Redesigning a nanobody against the NADH:ubiquinone oxidoreductase 30 kDa subunit

The surface this nanobody covers is made of the target's N-terminal stretch, a neighboring strand and one face of a helix, with hydrophobic side chains in the middle and acidic ones along an edge. The target is an NADH:ubiquinone oxidoreductase 30 kDa subunit domain-containing protein from Eubacteriales, and the sequence may be just one domain of it. All structures and binding outcomes here are computed, and none has been tested by experiment.

Target sequence: MEPINEIIPIEMDQFLSTVIQFKMDKMRLVQICASRLPAQYELSYCFARELDMWTLRLVVDEDTPVPSITQMYPCAFLQENETAELFGVKIQNIEHDYNSRLYRIDRETPFKEKG

Starting nanobody: QVQLQESGGGLVQAGGSLRLSCAASGNTDSINVMGWYRQAPGKERELVASILFKVITFYADSVKGRFTISRDNAKNTVYLQMNSLKPEDTAVYYCAATIRRPRYSPLEDEDYWNYWGQGTQVTVSS

Here is the predicted structure of the unmutated complex.
Amino acid sequence: MEPINEIIPIEMDQFLSTVIQFKMDKMRLVQICASRLPAQYELSYCFARELDMWTLRLVVDEDTPVPSITQMYPCAFLQENETAELFGVKIQNIEHDYNSRLYRIDRETPFKEKG
Amino acid sequence: QVQLQESGGGLVQAGGSLRLSCAASGNTDSINVMGWYRQAPGKERELVASILFKVITFYADSVKGRFTISRDNAKNTVYLQMNSLKPEDTAVYYCAATIRRPRYSPLEDEDYWNYWGQGTQVTVSS
């Protein structure tokens, strides 16, 4: 029986709940990829369990912020930052623990307090 | 063995709403995907909606935005909330479940589904 390798189109309103469920199901995060579309981004979050793989595919408008999954998958931190830098995708709630007072990282001025 | 029991069908005027329920009993821990099919008179049975990994939902284009599938994990019950009903939604609605590995596609392959309910009639009058 051949391994599953499927792409699952997913809407923003299901995204975090699905990632939470995948974490509860003990899936591994394999990769995060992005592609540029006309006025949009296509984000692919590849998860695996044993030999089976399911890729969550999220299409967002350029200005739509995408929630970070680092709360469930801390290993995603570098891949999310790389995706944001290379493609300009707005990923919110990327955690960087400089101290307990910081919630969110401004990628261009991470240490600057906003007033 | 798994048994599926639909309920909630009936007669409703166009623009109205119905909520179908599908209760699963028996060896329900083995169920990986549940869904709803419908069959209108003289037509082939078609997938309406499915839910996999308890959270990922799929909808046929003809019902997207009007129908919502949901699941009560504690009761092993799946619901189909049908809003803005049209006469073309008139059909027998069938609950289906599979013990095969979770798949998003093929949605039209009836052999994927191991268990079927008896069906419940939904009639939408104009």

Residues are numbered sequentially along each chain, not by an antibody scheme. In the starting model, the binder's CDR2 loop lays F53, V55 and I56 against the target's helix and nearby side chains. Its CDR3 loop runs R101 to Y104 along the target's N-terminal stretch and the strand carrying D52 and W54. Each variant is made from the baseline, the best design so far, and every change is in the binder.

Variant 1. I99->S replaces a CDR3 isoleucine that has no steady contact with the target. Introducing it lowers the binder's predicted affinity. The serine makes no lasting contact either, but binder R101 loses its packing on target M1 and its hydrogen bond to the backbone of target E2. The isoleucine may therefore support the loop that presents R101, and it stays.

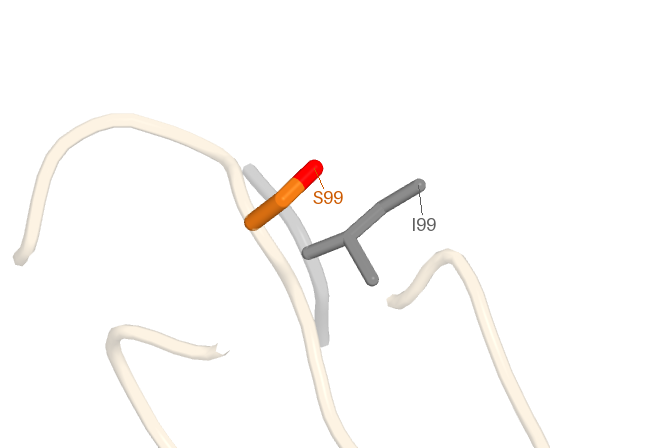
I99->S, with no target residue near enough to draw; in all close-ups the old side chain is gray, the new one orange and target residues blue. Dashes in these pictures mark polar contacts in a single prediction; the discussion ignores those that don't recur across predictions.

Variant 2. F58->V shrinks a CDR2 residue that also makes no regular contact with the target. Against the baseline, this variant wins on predicted affinity. The valine does not engage the target, so direct contacts do not explain the gain. One possibility is that a β-branched residue, which generally suits strands, steadies the end of CDR2. F58->V is carried forward.

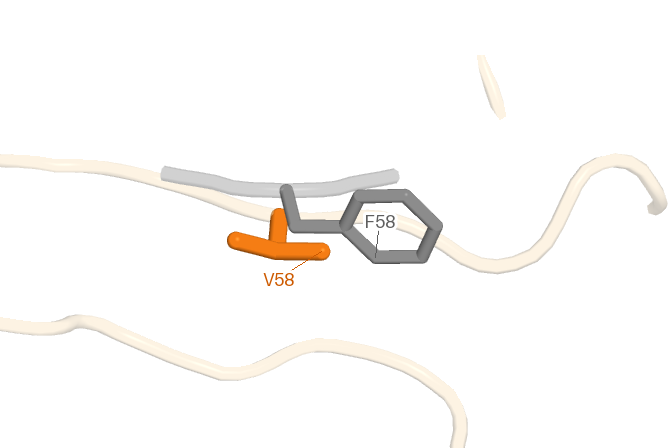
F58->V, with no target residue close enough to be drawn.

Variant 3. K54->S shortens a CDR2 lysine that only grazes Q21 on the target's helix. Relative to the baseline, the change lowers computed affinity. The serine has no steady contact at all. So faint a lost contact is a thin explanation, though the lysine's positive charge may also suit a surface with acidic residues such as target D25. The lysine is kept.

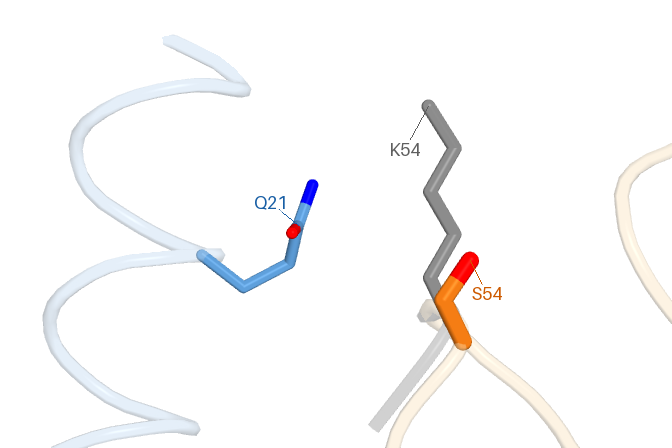
K54->S beside target Q21.

Variant 4. F53->N puts a small polar amide in place of a CDR2 ring that packs against target F22, M27 and W54. The bottom line is far poorer predicted binding. The variant cannot be placed on the target with confidence, so there are no new contacts to read. Asparagine probably cannot cover this aromatic and methionine patch, and burying its amide would mean giving up water without good replacement partners.

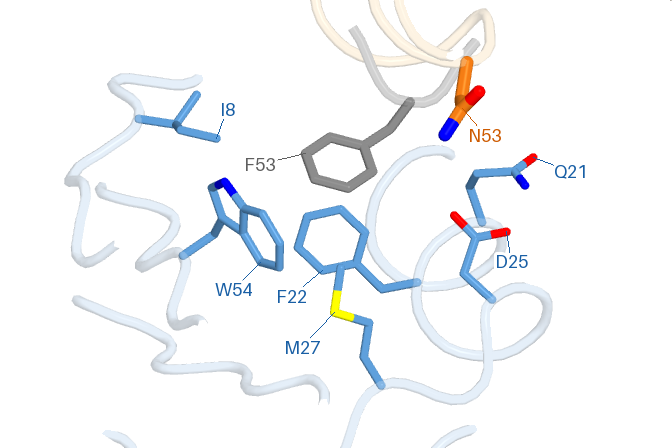
F53->N, laid onto the earlier design's pose, with target I8, Q21, F22, D25, M27 and W54.

Variant 5. R101->N/P102->V changes adjacent CDR3 residues. The arginine lies against target M1, I4 and D52, forms a salt bridge with D52 and hydrogen-bonds to the backbone of E2, while the proline's backbone hydrogen-bonds to target W54. The pair makes for a much worse binder in the prediction, and no reliable binding geometry emerges. Asparagine lacks arginine's reach and charge, and valine lacks the ring that restrains the backbone. Either loss could be responsible.

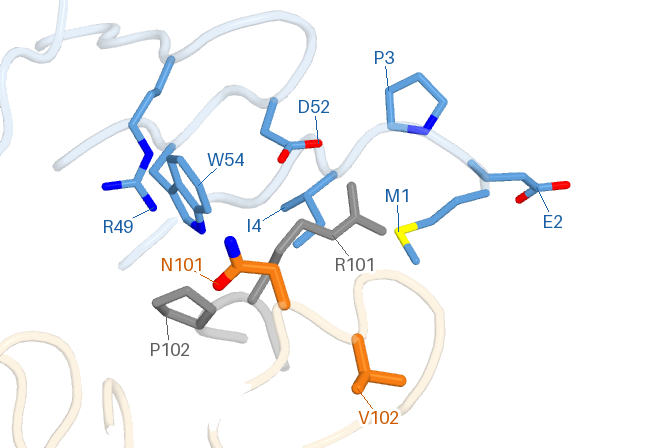
R101->N/P102->V, laid onto the earlier design's pose, near target M1, E2, I4, D52 and W54.

Variant 6. I56->N alters a CDR2 residue nestled among target I8, T18 and F22. According to the prediction, it makes the binder far worse at holding the target, and the complex has no trustworthy arrangement. Asparagine is not much smaller than isoleucine, so polarity is the likelier problem. This site between the target's strand and helix appears to need a hydrocarbon side chain.

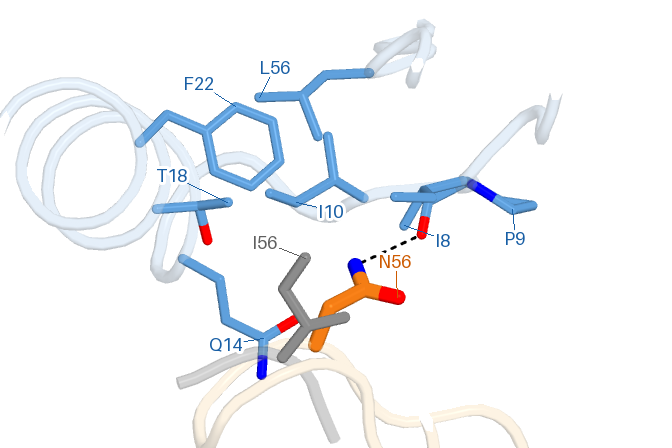
I56->N among target I8, I10, Q14, T18, F22 and L56.

Variant 7. R103->N/Y104->F changes the CDR3 segment along the target's first strand. The arginine rests on target I4 and E6 and forms a salt bridge with E6; the tyrosine packs on I8 and P9 and hydrogen-bonds to E6 through its backbone. Introducing the pair sharply lowers predicted affinity and leaves the binder's placement uncertain. Phenylalanine keeps the ring and the backbone, which makes the lost charge the stronger suspect, but neither change is tested alone.

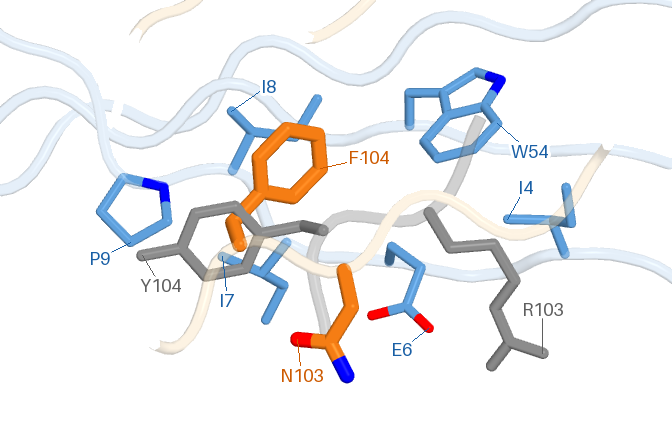
R103->N/Y104->F near target I4, E6, I7, I8, P9 and W54.

Variant 8. V55->A trims a CDR2 valine that sits against target T18 and Q21 and makes a backbone hydrogen bond to Q14. Against the baseline, the variant loses heavily on modelled affinity. Alanine still touches T18, but the Q21 contact and the Q14 bond are gone. Since alanine has the same backbone groups, the valine's branches probably both fill space against the helix and seat the loop where that bond can form.

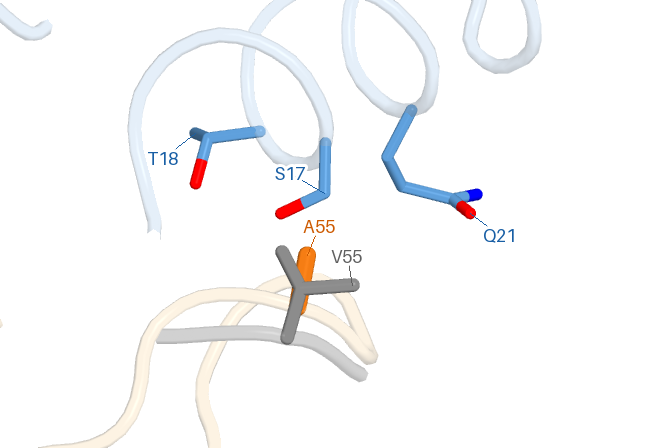
V55->A beside target S17, T18 and Q21.

Variant 9. R101->N/Y104->M removes the arginine that pairs with target D52 and touches M1, E2 and I4, along with the ring lying on target I8 and P9. Compared with the baseline, predicted affinity falls steeply, and no dependable model of the complex results. Flexible methionine may cover the strand less well than a flat ring does. R101->N is also shared with variant 5, which casts suspicion on it without isolating it.

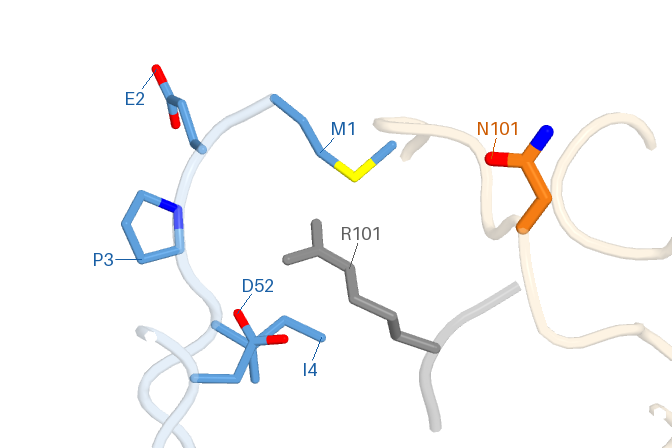
R101->N, laid onto the earlier design's pose, with target M1, E2, P3, I4 and D52.

Variant 10. F53->V/V55->A reduces both the ring on target F22, M27 and W54 and the valine on target T18 and Q21. The bottom line is much poorer expected binding, with no convincing placement on the target. Both new residues are nonpolar, but probably too small to fill their sites. V55->A is already very costly alone, so this variant says little about valine at position 53.

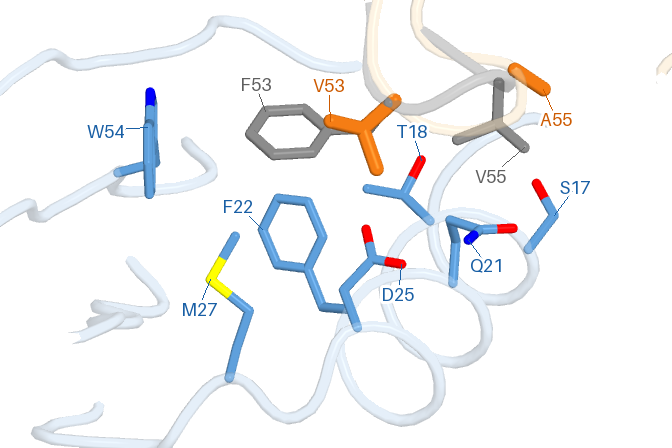
F53->V/V55->A, laid onto the earlier design's pose, with target T18, Q21, F22, M27 and W54.

Variant 11. S105->A/E108->Y changes a CDR3 serine that just brushes target E6 and a glutamate with no regular target contact. Together they make for an essentially unchanged binder in the prediction. Neither new residue holds a contact with the target. Both positions seem peripheral in this baseline, although opposing effects could cancel. The pair is not carried forward.

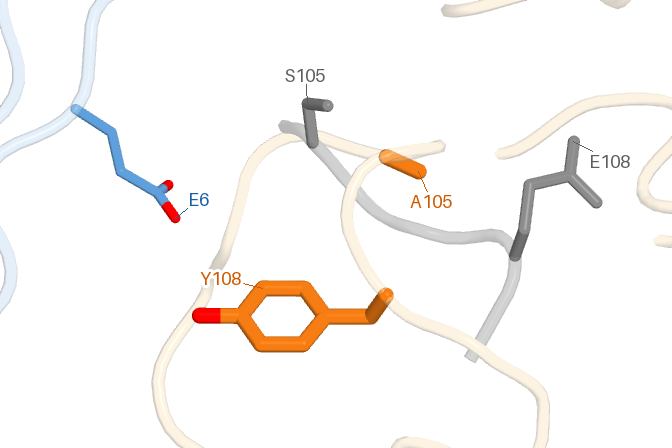
S105->A/E108->Y near target E6, with the old binder laid onto the new pose.

Variant 12. T28->V/P106->A changes residues in CDR1 and CDR3, neither in steady contact with the target. According to the prediction, the pair makes the binder better at holding the target. The new side chains also stay off the surface, but binder F53 now packs on target I8 as well. Removing the proline may let CDR3 settle differently, or the valine may alter CDR1, and the credit cannot be divided. Both changes join F58->V in the baseline.

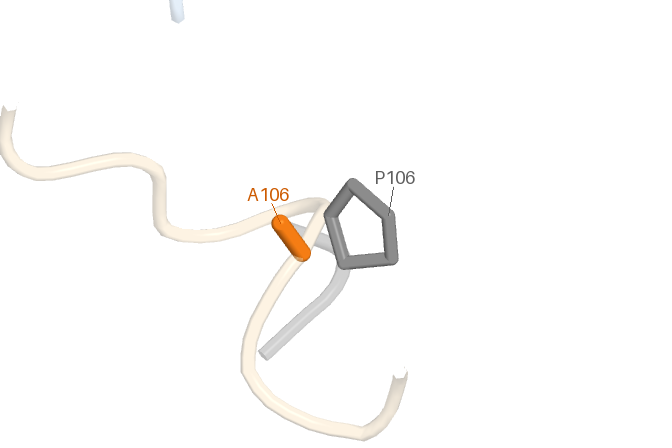
P106->A, with no target residue near enough to be shown.

Variant 13. R101->F/R103->L puts hydrophobic residues in place of the arginines that form salt bridges with target D52 and E6 and pack around I4. Introducing them greatly lowers predicted affinity. The phenylalanine keeps only the I4 contact, losing M1, E2 and D52, while the leucine still touches I4 and E6 but cannot pair with a charge. Packing alone seems insufficient on this acidic edge, consistent with the asparagine variants, though the share of each arginine is unknown.

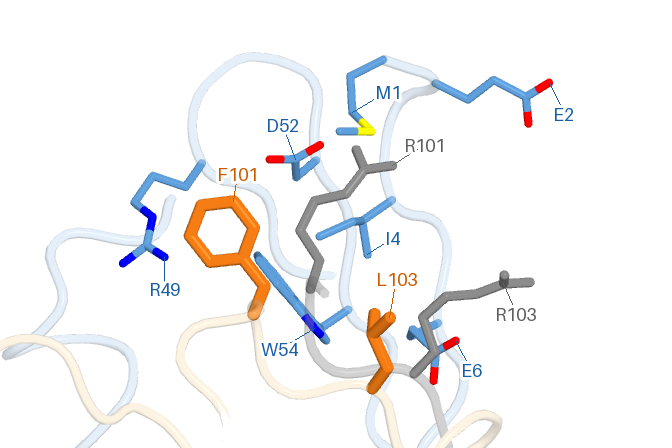
R101->F/R103->L with target M1, E2, I4, E6, R49, D52 and W54.

Variant 14. I56->D places a negative charge where isoleucine, in the current baseline, packs against target I8, I10 and T18. The variant loses to the baseline on computed affinity by a wide margin. Aspartate only skims those residues and target Q14. Elsewhere, binder F53 loses target I8, and binder R103 loses its packing and salt bridge with target E6. New contacts from binder K54, R103 and Y104 to target Q21, E2 and W54, respectively, do not compensate. As with asparagine, a polar group seems unsuited to this site, and here it appears to shift the wider interface.

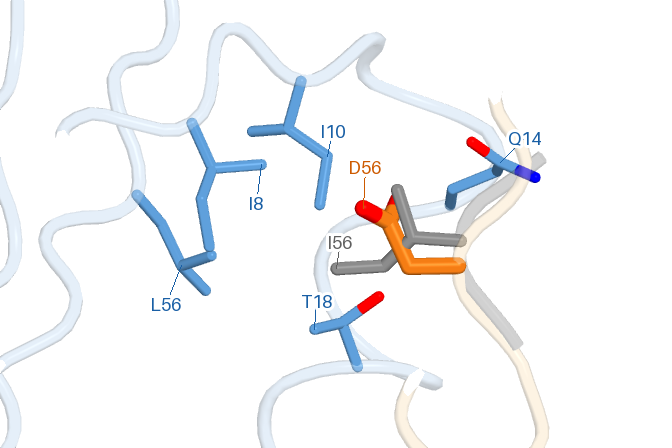
I56->D among target I8, I10, Q14, T18 and L56.

Variant 15. F53->W/T57->Y enlarges the ring on target I8, F22, M27 and W54 and replaces a CDR2 threonine that hydrogen-bonds to target Q14. Relative to the baseline, the pair lowers predicted affinity. Tryptophan keeps the old contacts, reaches target Q21 and hydrogen-bonds to D25. Tyrosine, however, only grazes Q14, and binder V55 loses its backbone bond to that residue. The extra bulk may displace CDR2 from the start of the helix.

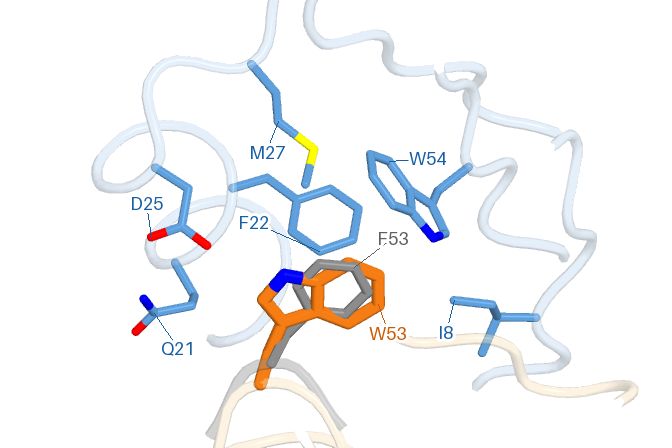
F53->W with target I8, Q21, F22, D25, M27 and W54.

Variant 16. F53->W is now made alone, replacing the phenylalanine on target I8, F22, M27 and W54. The bottom line is poorer predicted binding. Tryptophan again adds the Q21 contact and the D25 hydrogen bond, so the contacts do not explain the loss; the larger ring may fit with some strain. The Q14 bonds survive, which suggests that T57->Y is what disrupts them in variant 15. Phenylalanine stays.

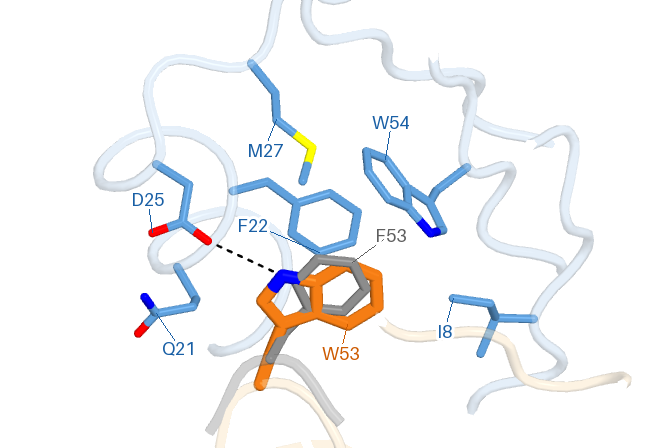
F53->W as a single change, with target I8, Q21, F22, D25, M27 and W54.

The best design overall is variant 12, carrying T28->V/F58->V/P106->A. It is predicted to bind far better than the starting nanobody, with a confidently modelled interface.

Final nanobody: QVQLQESGGGLVQAGGSLRLSCAASGNVDSINVMGWYRQAPGKERELVASILFKVITVYADSVKGRFTISRDNAKNTVYLQMNSLKPEDTAVYYCAATIRRPRYSALEDEDYWNYWGQGTQVTVSS

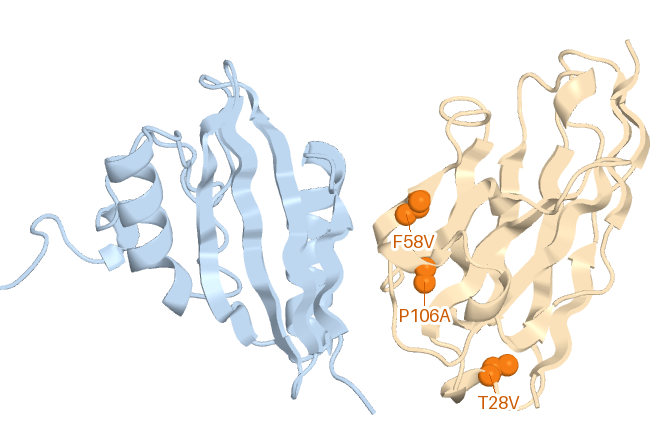
The whole final complex, with the target pale blue, the binder pale orange and the side chains that differ from the start as orange spheres.

In CDR2, the predictions favor closely fitted nonpolar side chains: phenylalanine at 53 on target I8, F22, M27 and W54, valine at 55 against target T18 and Q21, and isoleucine at 56 on target I8, I10 and T18. Binder T57 and the V55 backbone add hydrogen bonds to target Q14. Avoid polar replacements at 53 or 56, a larger ring at 53, a smaller residue at 55 and serine at 54.

In CDR3, the predictions favor long, positive side chains at 101 and 103, which pair with target D52 and E6 while lying on I4. They also favor keeping P102, whose backbone bonds to target W54, and Y104, which covers target I8 and P9, although the evidence for all these positions comes from paired changes. Binder S105 hydrogen-bonds to target E6 in the final model, but appears replaceable in an earlier baseline. Preserve this contacting core and its likely support, binder I99, and look for gains around it, since the changes that improve predicted binding all lie at positions with no steady target contact.